# Designing a nanobody against Replication factor A protein 3

The target is Replication factor A protein 3 from Jimgerdemannia flammicorona.

Target sequence: MIDLDAFSPTQIPMEATPRINSELRSQYCGQIVRIVSKVIRIDGKIATIEAPDSTQVQVTMADDSQWGTLYVELIARVESNLSLTELASTDFGDSFDMELANKVVLACQQYRDIF

Starting nanobody, numbered sequentially along its chain: DVQLVESGGGLVQAGGSLRVSCAASGRKRILLGYGWFRQAPGKEREFVAAIAKGPGSTYYADSVKGRFTISRDSAKNTVYLQMNSLKPEDTAVYYCAAAYSLDINYLKREENLDYWGQGTQVTVSS

Computed backbone of the complex, before any changes:
Amino acid sequence: MIDLDAFSPTQIPMEATPRINSELRSQYCGQIVRIVSKVIRIDGKIATIEAPDSTQVQVTMADDSQWGTLYVELIARVESNLSLTELASTDFGDSFDMELANKVVLACQQYRDIF
Amino acid sequence: DVQLVESGGGLVQAGGSLRVSCAASGRKRILLGYGWFRQAPGKEREFVAAIAKGPGSTYYADSVKGRFTISRDSAKNTVYLQMNSLKPEDTAVYYCAAAYSLDINYLKREENLDYWGQGTQVTVSS
């Protein structure tokens, strides 16, 4: 959650990689987002993941992507059809609290809504 | 590339027990589900048991339910089939298979499995 670039506590840059869930995708079309995901199925380069709000989402995997654990965090572009295109992934292991992850998403969105 | 290697087959008396193992190696992408299948001489290969990653996701063919237990050890990337109360009709080559799906109904169909082992022979004598 913490800012990697130097900025003041009173300002969150809009171009920072926002943490989202499935419902928020429509607000971020064309943008790069961060989403914690449970891997449900992989069929070729198309994966189905479960987002922190329990909705399944289709992801086009990067050519060299591996996803070595059941839970991964994706850096992805949101496509116009609300699917995701993976740019990067980080393995989060085989056990992860998705309900808490969703609460973090919602809290971060309230903070970003302060203008 | 992913390789599945079965082991633990052998000859056992009717009423006995045997545990077969399936070790997965060479994988970089997570395998989400595993199945055990078997083929007796002159018969089509049939489903025995399946397990998906996550708690409580096992399924058994009616012919083995209550006698066989599928389990997994994630640290070793290994799946087990504990076979108890063995009968002569359990004699078969046992194959391990794996797929990129958590759906147990998907794993029951041999055409849906992405990787297969070479099999291990289980022979149950009268």

All structures here are predicted, and every binding outcome is computed from them rather than measured.

## 1. What do Lys28Asn and Tyr100Leu do together?

In the starting binder, Lys28 in the CDR1 loop rests against target Gln66. Tyr100 in CDR3 lies against target Ile42, and their backbones share a hydrogen bond.

The variant ranks lower, so the starting design remains the current lead. Leu100 keeps both interactions, but Asn28 leaves the target, and neighbouring Arg29 and Ile30 lose hydrogen bonds to the target backbone. A loosened CDR1 may be responsible, though neither mutation is tested alone.

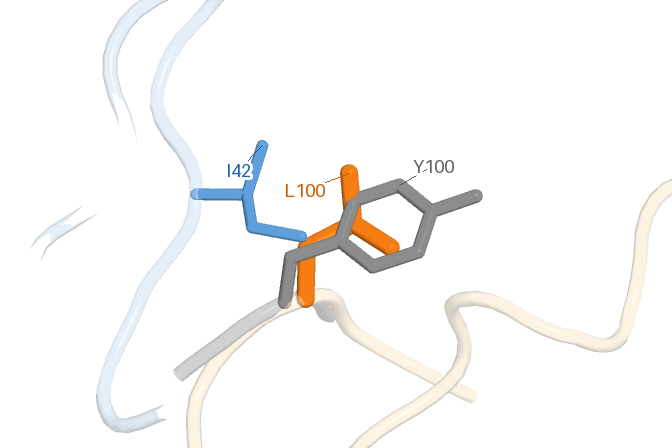
Tyr100Leu beside target Ile42, with the old side chain gray, the new one orange and target residues blue. In every panel, a dashed line is a polar contact in that particular model; some don't hold up in repeat predictions, and the text doesn't count them.

## 2. How does Lys53Val fare with Tyr100Arg?

Binder Lys53 in CDR2 forms a salt bridge with target Asp94, while Tyr100 pairs with target Ile42.

Predicted binding is stronger, and both mutations enter the current lead. Arg100 preserves the contact and backbone bond with Ile42. Val53 only grazes target Leu70 and Asp94, and binder Arg72 takes over the salt bridge. That handover may make the lysine dispensable, but the contacts do not clearly explain the gain.

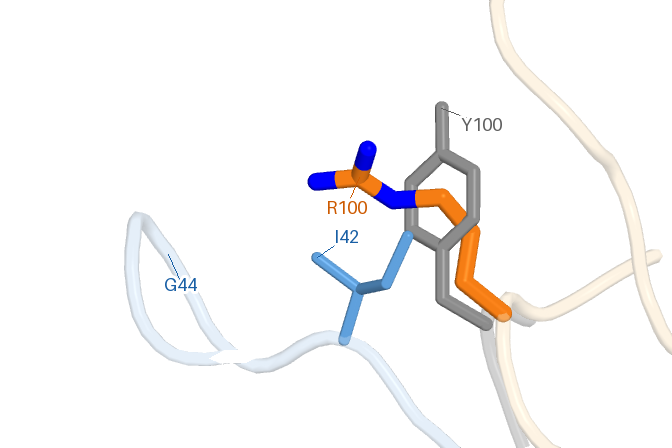
Tyr100Arg with target Ile42 and Gly44.

## 3. What is the effect of Asn112Glu?

Binder Asn112 sits in CDR3 and has no lasting contact with the target.

The mutant underperforms the current lead in silico and is set aside. Glu112 finds no partner either, so direct contacts offer no explanation. The added negative charge might affect the loop's shape.

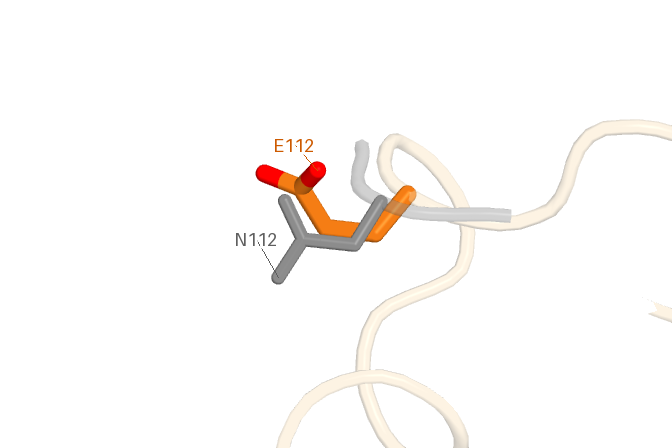
Asn112Glu, with no target residue near enough to draw.

## 4. What follows from Arg29Asn, Ile30Thr and Gly54Tyr?

Binder Ile30 lies along target Trp67, Gly68 and Thr69, bonding backbone to backbone with Trp67. Binder Arg29 brushes that tryptophan, and Gly54 in CDR2 skims target Leu70 and Asp94.

This combination ranks far lower and is dropped. The binder cannot be placed reliably, so its new contacts are unknown. Polar threonine may suit position 30 poorly, but any of the three mutations could contribute.

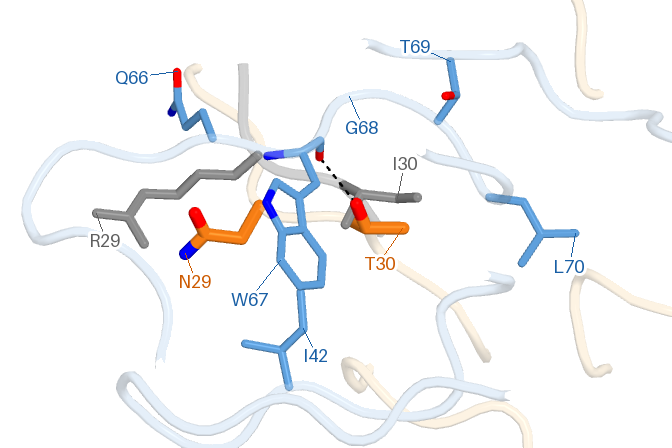
Ile30Thr and Arg29Asn near target Ile42 and the loop from Gln66 to Leu70.

## 5. What happens with Ile30Val, Gly54Glu and Tyr106Asp?

Binder Ile30 follows the target loop at Trp67, Gly54 has only glancing contacts, and Tyr106 in CDR3 has no regular partner.

The variant outperforms the current lead in silico and replaces it. Val30 retains the loop contacts and backbone bond. Glu54 reaches target Leu70 and forms a salt bridge with target Lys38, while Asp106 forms another with target Arg41. Binder Arg72 loses its bridge to target Asp94. Added contact along the target's positively charged strand plausibly helps, although the credit cannot be divided among the mutations.

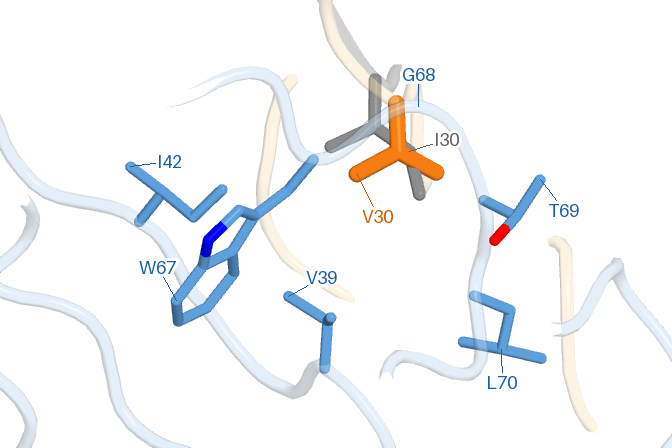
Ile30Val with target Val39, Ile42 and Trp67 through Leu70.

## 6. What does Leu102Arg change?

Binder Leu102 in CDR3 nestles against target Ile40 and Leu70 and shares a backbone hydrogen bond with Ile40.

Predicted binding is much weaker, so leucine stays. Arg102 keeps the backbone bond and adds a hydrogen bond to target Val39, but it loses Leu70 and brings positive charge close to target Lys38. Lost hydrophobic packing and charge repulsion probably outweigh the extra bond.

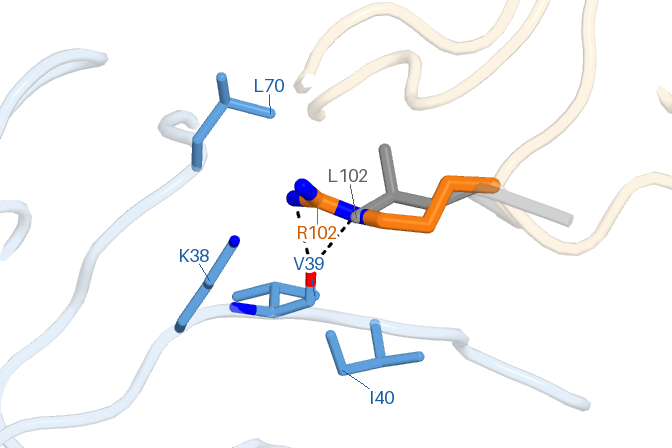
Leu102Arg among target Lys38, Val39, Ile40 and Leu70.

## 7. How does Arg29His compare?

In the current lead, Arg29 makes only faint contact with target Trp67 and Gly68.

The histidine variant ranks lower and is not kept. His29 settles against target Gln66, so the contacts alone do not account for the decline. Arginine's charge or reach may matter in a less direct way.

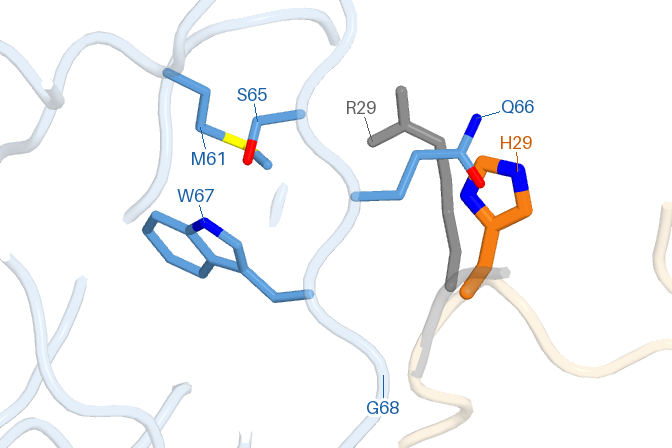
Arg29His with target Met61 and Ser65 through Gly68.

## 8. What comes of Val30Leu, Glu54Tyr and Asp106Leu?

Binder Val30 bonds to the backbone of target Trp67. Glu54 and Asp106 form salt bridges with target Lys38 and Arg41, respectively.

Predicted binding is about the same, and the current lead stands. Leu30 loses the backbone bond and touches target Val39 and Thr69. Tyr54 lies against target Lys38 and Leu70, while Leu106 disengages. Both salt bridges disappear without a clear net cost, which suggests that packing by larger side chains can compensate for them.

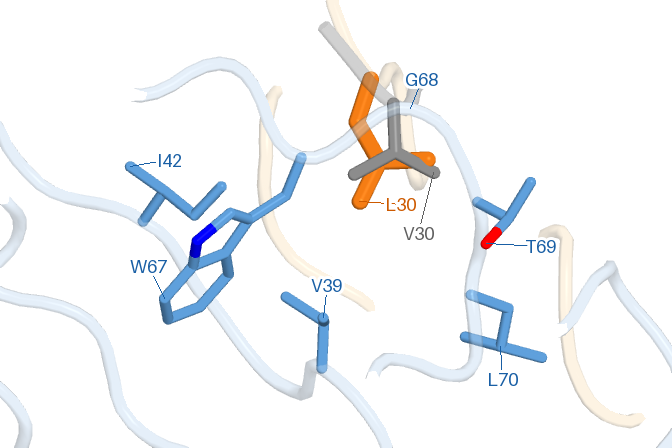
Val30Leu beside target Val39, Ile42 and Trp67 through Leu70.

## 9. Where do Arg27Leu, Lys28Gly and Arg100Met leave the design?

Binder Arg27 donates a hydrogen bond to the backbone of target Gly68, Lys28 meets target Gln66, and Arg100 pairs with target Ile42.

The triple mutant underperforms in silico and is discarded. Leu27 loses the hydrogen bond and Gly28 offers little contact, whereas Met100 keeps the Ile42 interactions. The visible losses point to CDR1, though removing three positive charges could also matter.

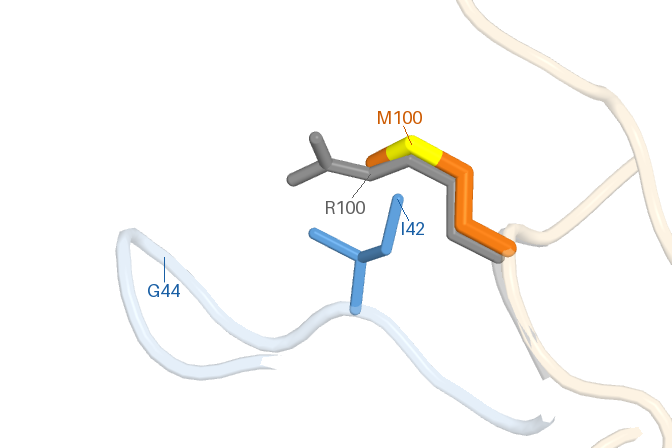
Arg100Met next to target Ile42 and Gly44.

## 10. What do Arg100Tyr and Asp106Asn do as a pair?

Binder Arg100 lies against target Ile42, and Asp106 pairs its charge with target Arg41.

The pair ranks lower, leaving the current lead in place. Tyr100 maintains the backbone bond, but neutral Asn106 scarcely reaches Arg41, and binder Val30 loses some loop contact. The missing salt bridge may hurt when nothing compensates for it, although the return to tyrosine could share the blame.

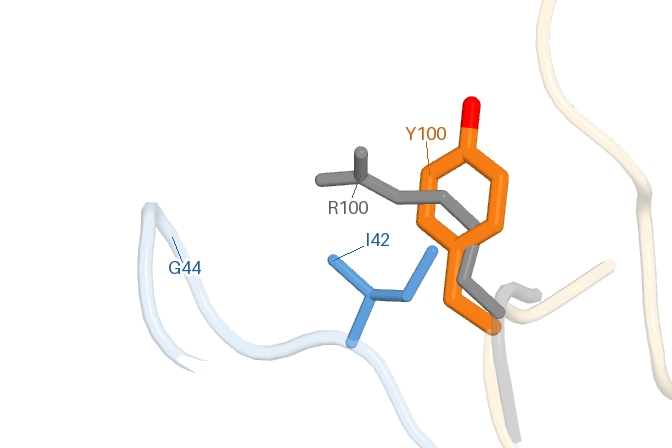
Arg100Tyr alongside target Ile42 and Gly44.

## 11. How do Val30Ile, Gly33Ser and Leu102Arg combine?

Binder Val30 lines the target loop at Trp67, Gly33 in CDR1 has no consistent contact, and Leu102 sits against target Ile40 and Leu70.

Predicted binding is far weaker, and none of the mutations is retained. No dependable binding arrangement emerges. Leu102Arg is the likeliest cause, given its large penalty alone in trial 6 and the presence of Ile30 in earlier leads. The effect of Gly33Ser remains unknown.

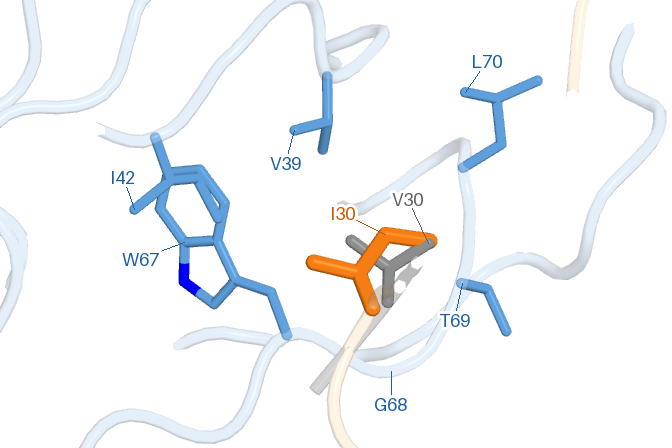
Val30Ile with target Val39, Ile42 and Trp67 through Leu70.

## 12. What results from Arg29Leu, Val30Ile and Leu102Gln?

Binder Arg29 skims the target loop that Val30 bonds to, while Leu102 supplies nonpolar contact with target Ile40 and Leu70.

The variant ranks far below the current lead and is rejected. Leu29 gains contact with target Met61, Gln66 and Trp67, and Ile30 reaches target Leu70. Gln102 hydrogen-bonds to the target backbone at Val39 and Ile40 but loses leucine's packing. That loss probably dominates, suggesting that even an uncharged polar residue is a poor match here.

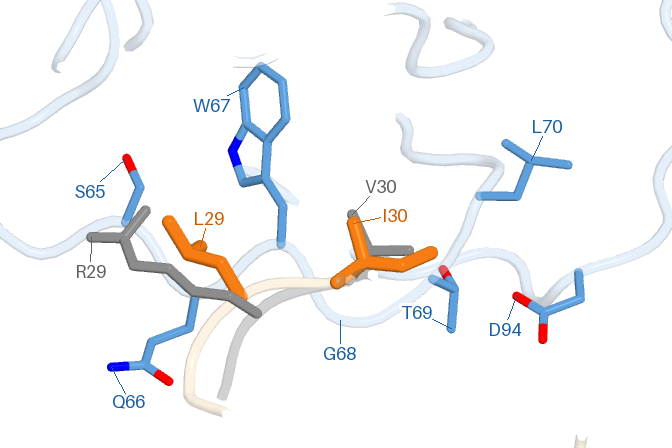
Val30Ile and Arg29Leu with target Ser65 through Leu70, and Asp94.

## 13. What difference does Lys28Arg make?

Binder Lys28 leans on target Gln66, and the mutation preserves its positive charge.

The ranking is essentially unchanged, so lysine is kept. Arg28 trades the Gln66 contact for a salt bridge with target Asp91. The two may be of similar value, since charged groups must give up favorable contact with water to pair.

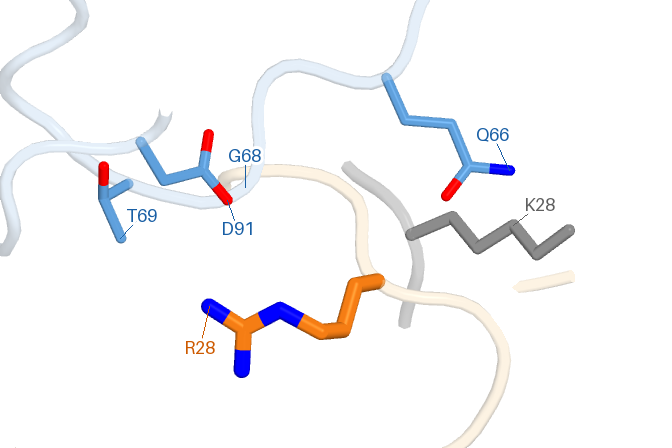
Lys28Arg near target Gln66, Gly68, Thr69 and Asp91.

## 14. How does the design respond to Leu102Glu?

Binder Leu102 touches target Ile40 and Leu70, close to the positive charge of target Lys38.

The mutant underperforms by a wide margin in silico and is dropped. Glu102 still touches Ile40 but loses both the backbone bond and Leu70, and gains no salt bridge. Taken with the arginine and glutamine variants, this suggests that the site favors a hydrophobic side chain despite the nearby charge.

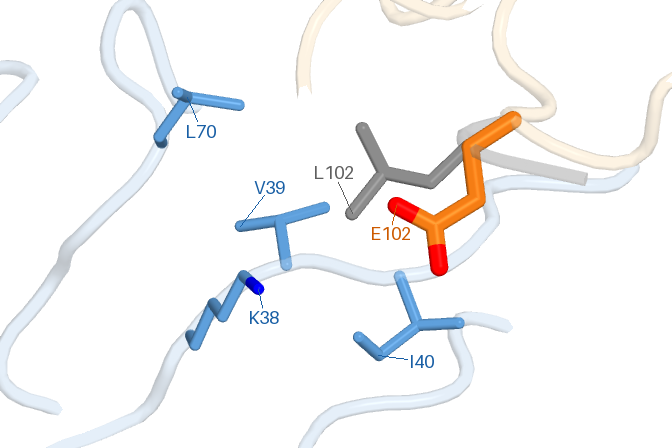
Leu102Glu with target Lys38, Val39, Ile40 and Leu70.

## 15. What happens with Asp103Leu?

Binder Asp103 follows Leu102 in CDR3 and makes no persistent contact with the target.

This variant ranks higher and becomes the current lead. Leu103 only brushes target Ile40 and Arg41, too lightly to explain the gain with confidence. It may extend the nonpolar surface around Leu102, or remove a charge that is costly at the edge of the interface.

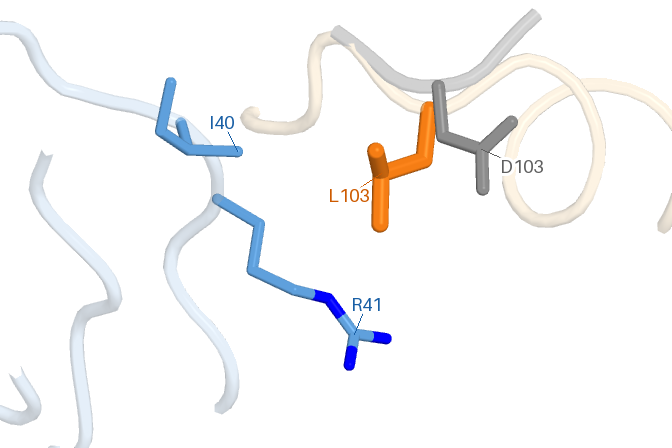
Asp103Leu beside target Ile40 and Arg41.

## 16. What is the joint effect of Glu54Gly, Ala99Ile and Lys108Leu?

In the current lead, Glu54 rests on target Leu70, though its salt bridge to target Lys38 is no longer evident. Binder Ala99 and Lys108 in CDR3 have no stable target partners.

Predicted binding weakens sharply, and the lead is retained. Gly54 makes only faint contact, and Ile99 and Leu108 remain unengaged. Salt bridges appear from binder Lys28 to target Asp91 and from binder Arg72 to target Asp94, yet do not rescue the design. Losing the side chain at 54 is a plausible cause, but the other mutations could disturb CDR3.

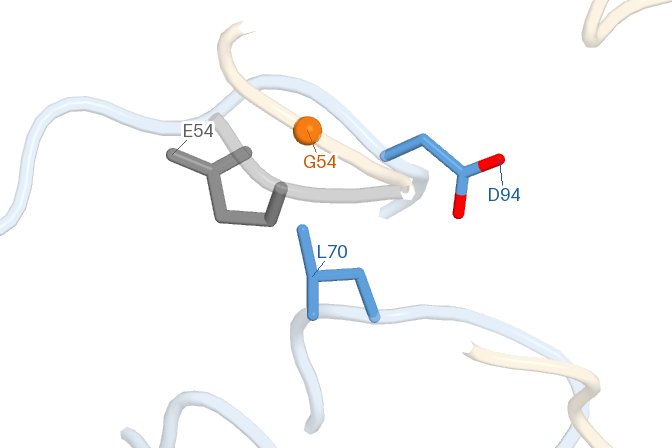
Glu54Gly near target Leu70 and Asp94, with the old binder superimposed on the new pose.

## 17. How does Leu32Ile fare with Glu54Trp?

Binder Leu32 in CDR1 contacts target Val39, and Glu54 contacts target Leu70.

The double mutant ranks much lower and is set aside. Its position on the target is too uncertain for contacts to be read. Tyrosine is accommodated at 54 in trial 8, but tryptophan may be too bulky, or isoleucine's branching near the backbone may fit poorly at 32.

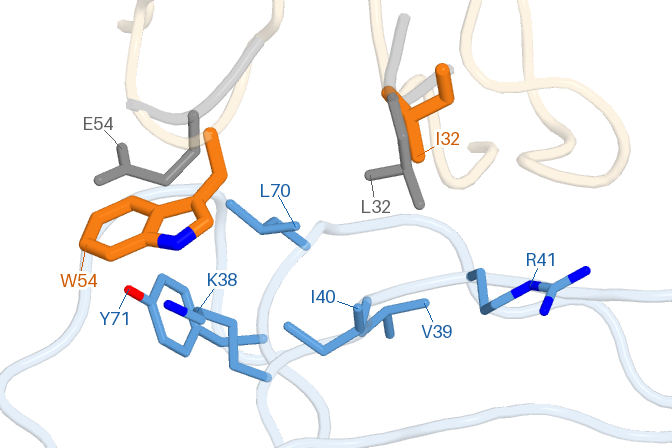
Glu54Trp and Leu32Ile with target Lys38 through Arg41, Leu70 and Tyr71.

## 18. What do Glu54Gly and Asn112Glu do together?

Binder Glu54 lies against target Leu70, while Asn112 does not engage the target.

The variant greatly underperforms in silico and is not adopted. Gly54 hardly reaches Leu70, although binder Leu32 now touches it, and Glu112 has no partner. Asn112Glu alone costs less on an earlier lead in trial 3, so glycine at 54 probably adds to the penalty through lost contact or greater flexibility.

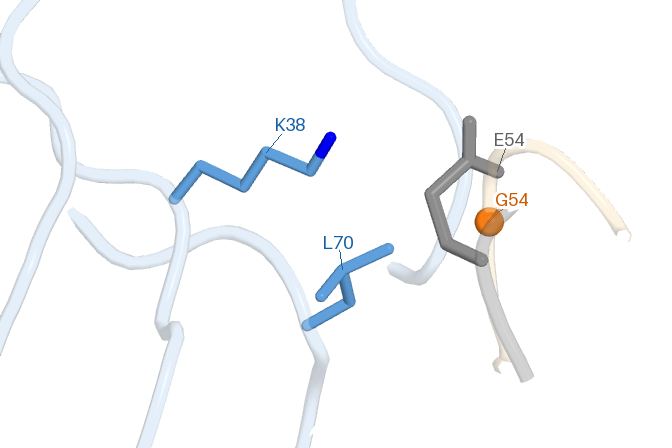
Glu54Gly with target Lys38 and Leu70.

## The final design and what the target favors

The best design is the lead from trial 15, carrying Ile30Val, Lys53Val, Gly54Glu, Tyr100Arg, Asp103Leu and Tyr106Asp. It ranks far higher than the start, and its interface is predicted with confidence.

Final sequence: DVQLVESGGGLVQAGGSLRVSCAASGRKRVLLGYGWFRQAPGKEREFVAAIAVEPGSTYYADSVKGRFTISRDSAKNTVYLQMNSLKPEDTAVYYCAAARSLLINDLKREENLDYWGQGTQVTVSS

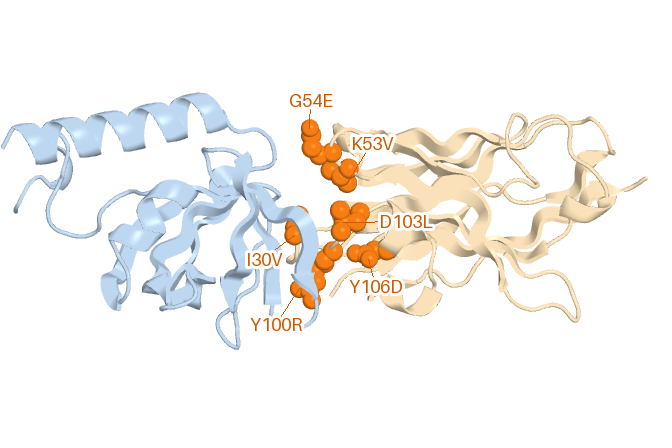
The final complex, with the target pale blue, the binder pale orange and side chains that differ from the start shown as orange spheres.

The predictions favor a CDR3 that pairs with the target strand, with backbone hydrogen bonds from binder positions 100 and 102 to target Ile42 and Ile40. The clearest side-chain preference is for hydrophobic leucine at 102, against target Ile40 and Leu70. Leucine is also preferred over aspartate at 103. Every residue tried at 100 keeps the backbone bond, and arginine's apparent advantage is never isolated. Binder Ser101 and Asp106 meet target Arg41, the latter through a salt bridge that other contacts may be able to replace.

In CDR1, the models favor an aliphatic residue such as valine at 30 along the target's Trp67 to Thr69 loop, with Leu32 against target Val39 and the basic residues at 27 to 29 retained. In CDR2, position 54 appears to need a side chain that reaches target Leu70, as glutamate and tyrosine do.

Above all, the predictions argue against polar or charged residues at binder position 102, and they also disfavor His29 and Glu112. Threonine at 30 and glycine or tryptophan at 54 deserve caution, though that evidence comes only from combined mutations.